# Mutating a nanobody against an Enterobacterales NIPSNAP family protein

Target, the NIPSNAP family protein: MSGTVREILQYQLKAGAGAAFHQIMLTQSLPLHRAAGIELKYSGISLIDEDRYCLIREFNSVEEMHASLEAFYASEAWLCGPRQQIIAAIESSHRVIIAG

Starting nanobody, numbered sequentially rather than by an antibody scheme: QVQLQESGGGLVQAGGSLRLSCTTSGFIFSIPVLSWFRQAPGEEREFVGAIRWSDGSTYYADSVKGRFTISRDNAKNTFYLQMNSLKTEDTAVYYCAARLFSDSLPVSPSVVDYWGQGTQVTVSS

Predicted structure:
């Protein structure tokens, strides 16, 4: 049923890519998230693995999560902005959706 | 980056069948949409079909509907394109494709995040 949900993403990044990836997140992707009204609970590099990244986003429901993320990742700002650098750096992605 | 590898292409007579496989470098369930595209010589890449991970629903281009079936095997990080009743018009390089951040269907090439290298399918008359 509907209720606040929290999306926890972990990315394994290409070896050595963590610092540059974090800068792309800080300067491009996270500002775009905020402009889209997506609530960010956490974004950062793992303290014990510079090439492992965590992103935590929160939504009012699973339905809102799907709609918000589709709109964001289909937007021109994302597609013509940070997307190419981000997808080049990600080696694998793990995603869990939990009650917020 | 996420890696996709196609296999199973080859030469087949019209009316025949062929099964393509796409193996992913990560867990298949962490990729919201996996798709097949194809490209004939001199043409742009054409959407063939897709599977959405979350509910297993499939979507097919009209030109292949009823003849092609997409399925998945989570244990092997692999999804398949079963092609039946093949026609010479099906001759193309077939690509698997992943969209990492959204599960909308159908998928245009412009929103594809990762492409495989392609496998040739040739249908002889």

All structures and outcomes here were computational predictions, and none was confirmed by experiment.

## F29N/S102G

F29N/S102G scored above the starting nanobody and became the working design. In CDR1, neither F29 nor N29 made steady target contact. In CDR3, G102 gave up serine's hydrogen bond to target E70, but binder D103 and S104 gained backbone hydrogen bonds to that glutamate. Glycine's flexibility may have let the loop settle against the helix, although neither mutation was tested alone.

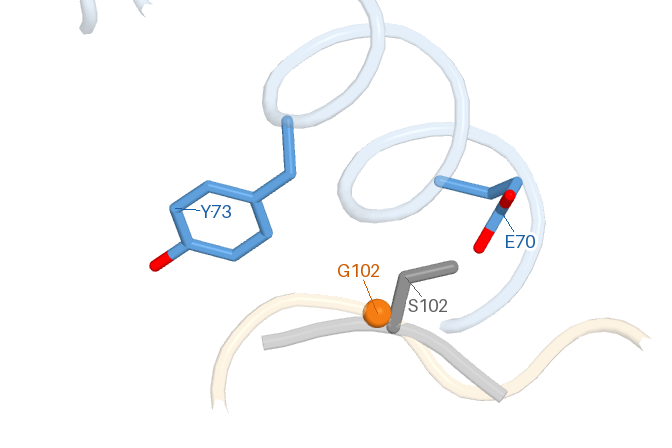
S102G beside target E70 and Y73, with the old side chain in gray, the new in orange and target residues in blue. In every panel, a dashed line is a polar contact in that particular model; only those that persist from model to model count as bonds in the text.

## F101V/Y114I

F101V/Y114I was predicted to destabilize the complex and was dropped. In CDR3, F101 had nestled among target Y11, Y73, W78, I86, I87 and I90, a hydrophobic cluster suited to an aromatic ring. The smaller valine reached only Y73 and I87. Binder I114 lost tyrosine's packing against target I87 and its hydrogen bond to that residue's backbone, and the nanobody shifted.

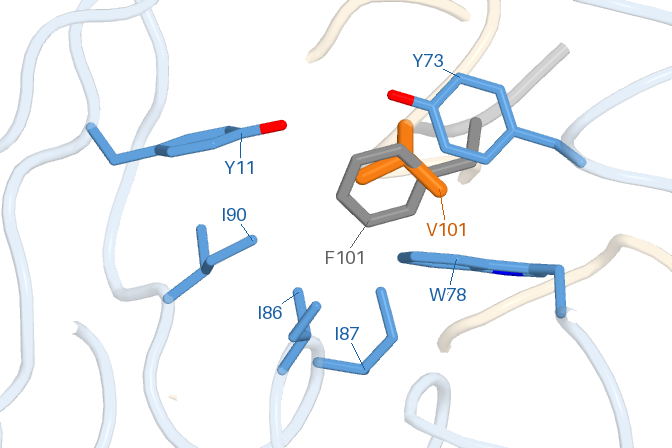
F101V with target Y11, Y73, W78, I86, I87 and I90.

## S30L/R99G

The S30L/R99G mutant scored far below the working design. Binder S30 had hydrogen-bonded to the backbone of target S93, while R99 in CDR3 had formed a salt bridge with target E70. Neither new side chain could supply those interactions, but the mutant could not be placed reliably, leaving its contacts unknown.

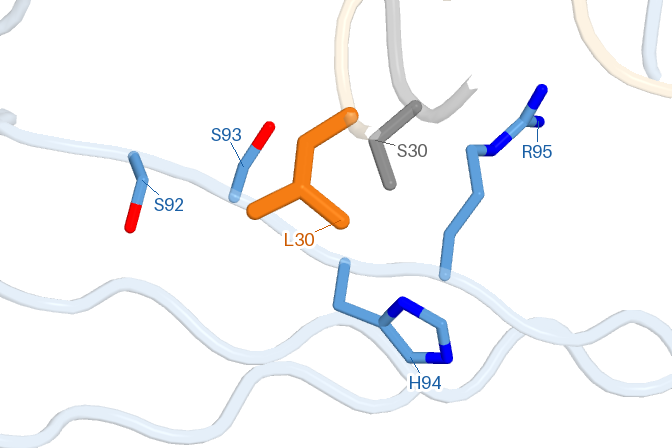
S30L near target S92, S93, H94 and R95.

## F27V/S110T

With F27V/S110T, the nanobody scored below the working design. Shrinking F27 in CDR1 removed its packing against target H94, and binder V2 lost its backbone hydrogen bond with target I90. Binder residue 110 only grazed target L79 and R83 as either serine or threonine, suggesting that F27V was the costlier change.

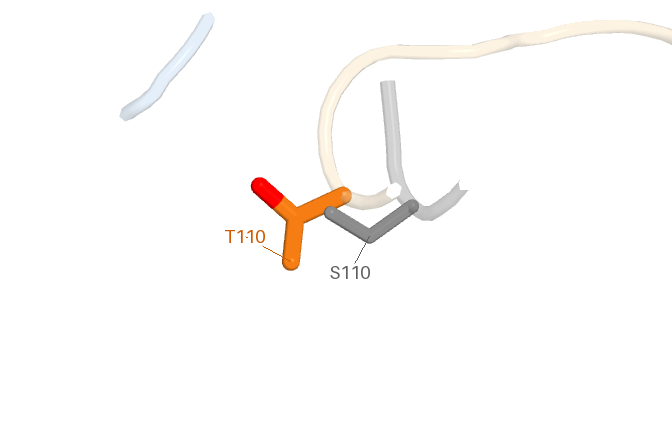
S110T, with no target residue near enough to be drawn.

## R99K/Y114A

R99K/Y114A was predicted to destabilize the complex greatly. Lysine preserved the salt bridge to target E70, whereas alanine lost tyrosine's hold on target I87. The nanobody shifted, and its V2 and L100 lost contacts with target I90. Removing Y114 had again accompanied a shift, suggesting that this tyrosine helped orient the binder.

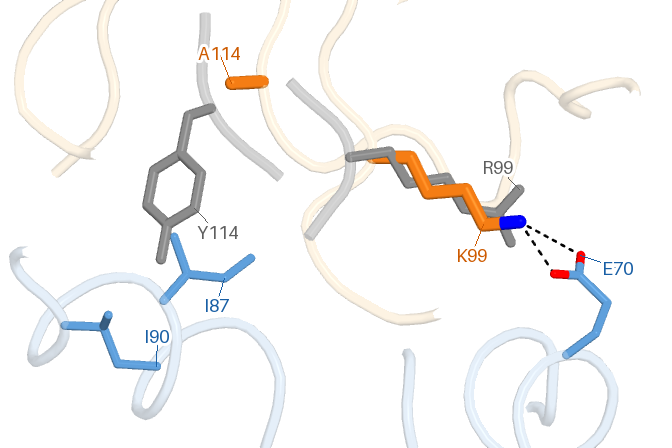
R99K/Y114A with target E70, I87 and I90.

## L100I/D113S

The CDR3 pair L100I/D113S scored far below the working design. Isoleucine, which branches closer to the backbone than leucine, still packed against target I90 but no longer against S93. Neutral serine lost aspartate's salt bridge to target R83 and only brushed I87. Either loss could have mattered.

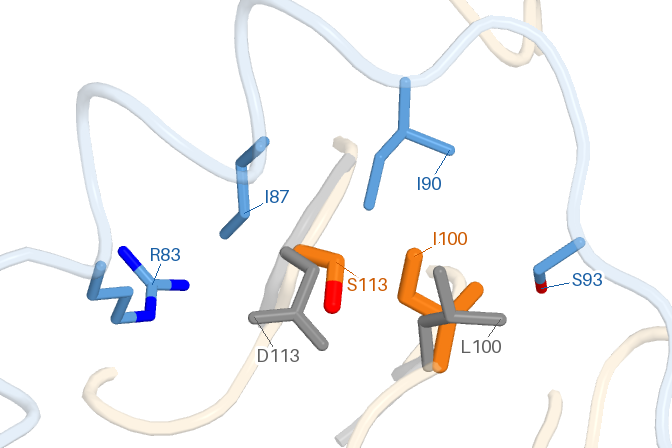
L100I/D113S with target R83, I87, I90 and S93.

## L100H/D113Q

A large destabilization was predicted for L100H/D113Q, and the working design stayed unchanged. No dependable arrangement of the complex emerged. Plausibly, polar histidine suited target I90 less well than leucine had, while glutamine lacked the charge to pair with target R83.

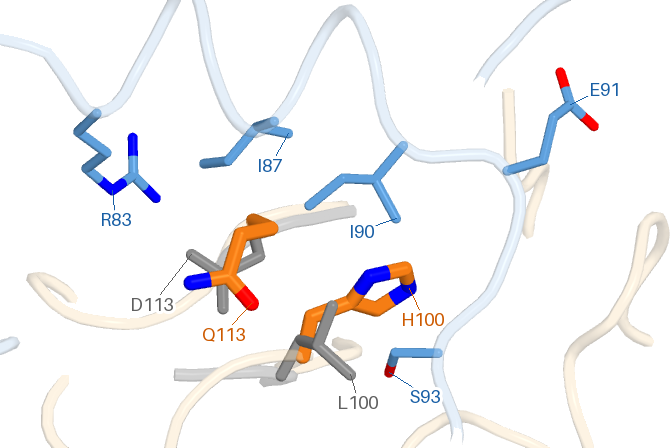
L100H/D113Q with target R83, I87, I90, E91 and S93.

## D103R/S110T

D103R/S110T was predicted to stabilize the complex, and both mutations were carried forward. Binder D103 had hydrogen-bonded to target H66 but held a negative charge close to target E70. Arginine packed against H66 and kept the backbone hydrogen bond to E70, presumably relieving the repulsion. Binder T110 and V111 gained backbone hydrogen bonds to target R83. S110T had brought no such bonds alongside F27V, so its effect seemed to depend on context.

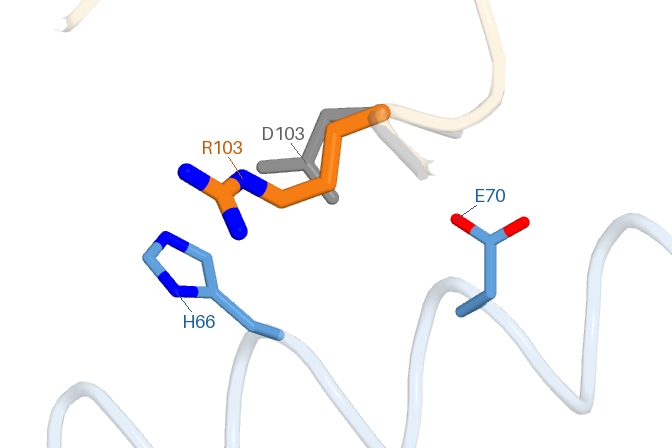
D103R beside target H66 and E70.

## G102F/R103D

G102F/R103D scored far below the new working design. The phenylalanine packed against target L69, E70 and Y73, and the aspartate formed a salt bridge with target R95. However, binder R99 lost its bridge to target E70, and binder F101 lost contact with target Y11. Added bulk or restored negative charge may have displaced interactions worth more than those gained.

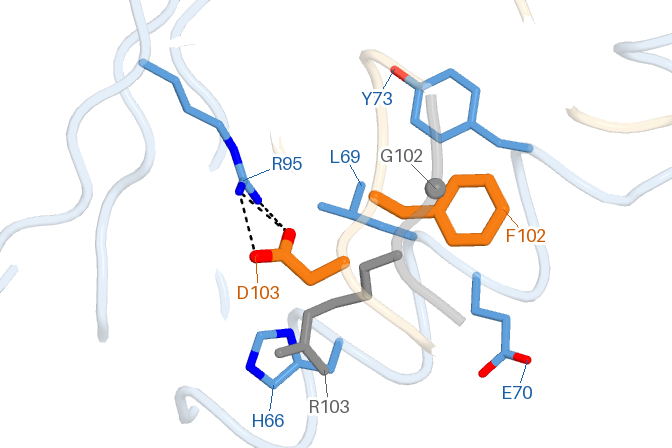
G102F/R103D with target H66, L69, E70, Y73 and R95.

## R103E/T110S

The prediction for R103E/T110S was a much less stable complex. Glutamate formed a salt bridge with target R95 but returned negative charge to the neighborhood of target E70, which may have outweighed that gain. Binder S110 lost the backbone hydrogen bond to target R83, and framework residues Q1 and V2 lost their contacts with target A88 and I90.

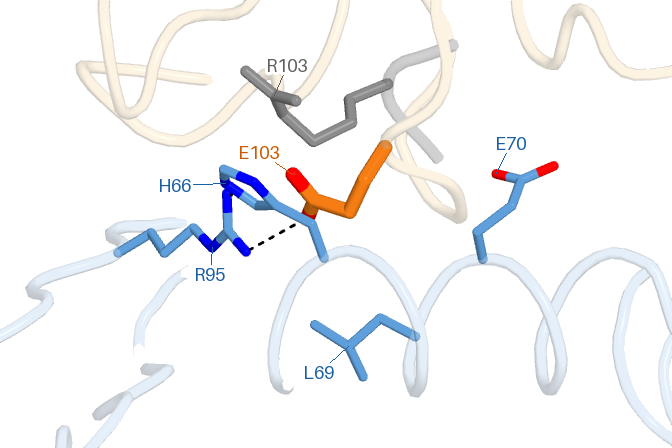
R103E with target H66, L69, E70 and R95.

## F101Y/V112Q

F101Y/V112Q scored far below the working design and yielded no trustworthy placement. Tyrosine added a hydroxyl to a ring that had occupied the target's hydrophobic cluster, where burying a polar group could be costly. Binder V112 had bonded to target R83 through its backbone, and glutamine's effect there remained unknown.

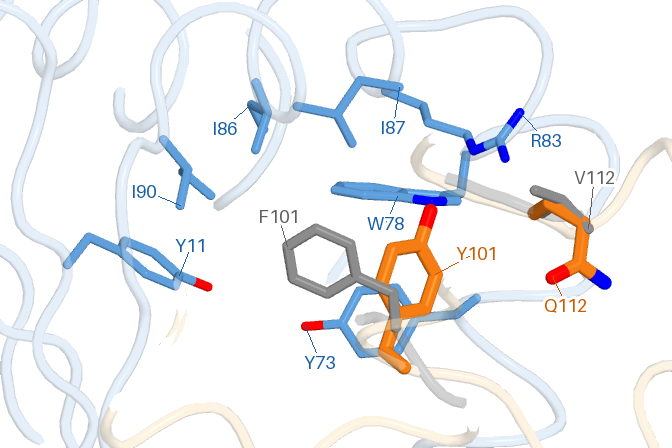
F101Y/V112Q laid onto the working design's pose, with target residues including Y73, W78 and R83.

## S30I/V112S

S30I/V112S was predicted to destabilize the complex. Isoleucine, lacking a hydroxyl, lost the hydrogen bond from CDR1 to the backbone of target S93. Binder S112 kept its backbone hydrogen bond to target R83, which needed no particular side chain, although neighboring V111 lost its own.

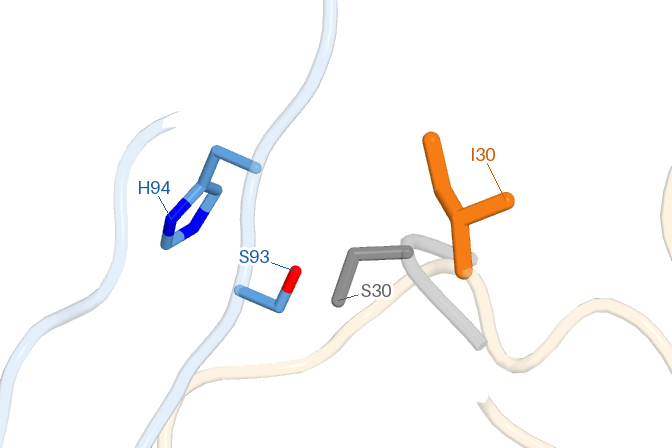
S30I beside target S93 and H94.

## G26F/W53T

G26F/W53T scored above the working design and replaced it. Where glycine had made no steady contact, F26 in CDR1 lay against the target strand at S92 and S93. Binder R103 gained a hydrogen bond to target H66, while binder F27 and S30 lost their contacts with the strand. In CDR2, neither W53 nor T53 steadily touched the target, so the new ring offered the likelier explanation, though it was never tested alone.

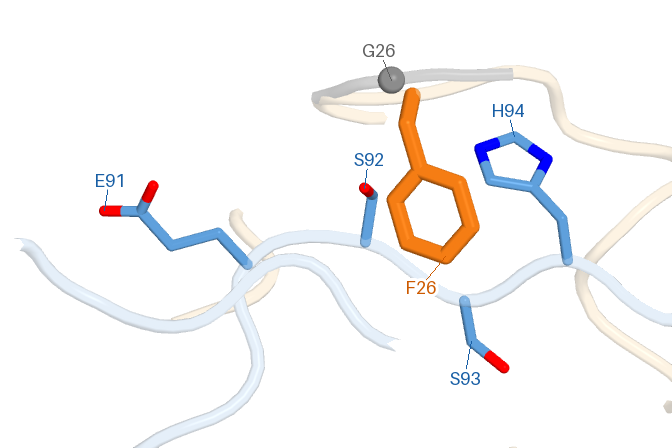
G26F with target E91, S92, S93 and H94.

## F101I/T110W

The F101I/T110W mutant scored far below the updated working design. Its position on the target was too uncertain to assign contacts. Isoleucine may have filled the hydrophobic cluster poorly, and bulky tryptophan may have disturbed the stretch of binder backbone that held target R83.

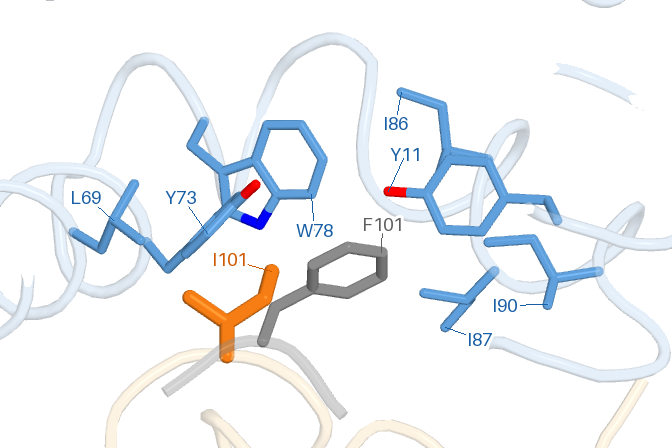
F101I laid onto the working design's pose, with target residues including Y11, Y73 and W78.

## F26G/F101L

F26G/F101L was predicted to destabilize the complex severely. Restoring glycine erased the packing against target S92 and S93. Leucine still touched target Y11, Y73, W78 and I87 but missed I86 and I90, suggesting that hydrophobicity alone could not replace the ring's shape.

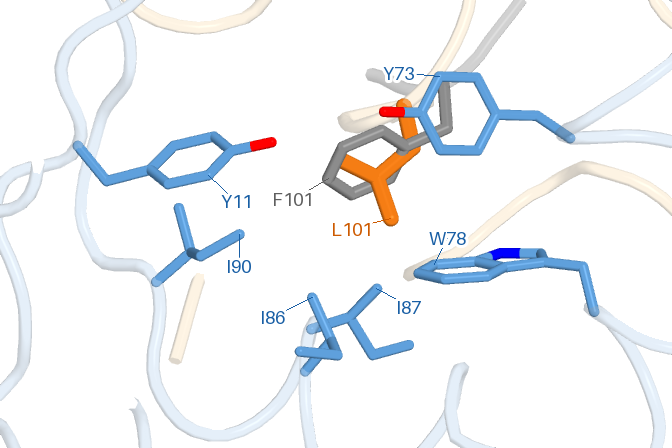
F101L with target Y11, Y73, W78, I86, I87 and I90.

## F101Y/G102P

F101Y/G102P scored far below the working design and was discarded. With no reliable model of the complex, contacts could not explain the result. Tyrosine again brought a hydroxyl to a hydrophobic site, and proline may have prevented a loop shape that glycine allowed.

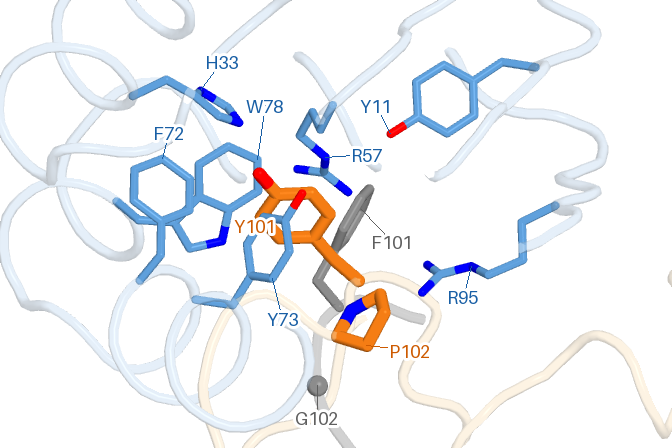
F101Y/G102P laid onto the working design's pose, with target residues including Y11, F72, Y73 and W78.

## What the predictions favored

The best design carried G26F/F29N/W53T/S102G/D103R/S110T and scored far above the starting nanobody, with a confidently predicted interface.

Its sequence: QVQLQESGGGLVQAGGSLRLSCTTSFFINSIPVLSWFRQAPGEEREFVGAIRTSDGSTYYADSVKGRFTISRDNAKNTFYLQMNSLKTEDTAVYYCAARLFGRSLPVSPTVVDYWGQGTQVTVSS

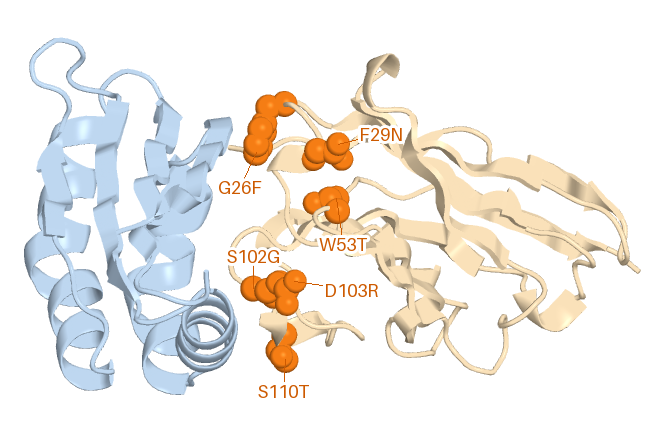
The whole final complex, with the target in pale blue, the binder in pale orange and side chains that differ from the start as orange spheres.

Because mutations came in pairs, preferences at individual positions remained inferences. CDR3 carried most of the modelled interface. The predictions favored phenylalanine at binder position 101, within the target's hydrophobic cluster, supported by leucine at 100 against target I90 and S93 and tyrosine at 114 against target I87.

Around that core they favored complementary charges, with binder R99 and R103 near target E70 and binder D113 paired with target R83. Binder S104 added hydrogen bonds to E70, and the binder backbone from T110 to V112 held R83. A flexible glycine at binder position 102 and an aromatic ring at 26, against the target strand, completed the favored pattern.

The predictions argued against replacing F101, even conservatively, shrinking Y114, neutralizing D113, or giving the binder an acid at 103 or a bulky or rigid residue at 102. New contacts did not compensate in mutants that disturbed these features.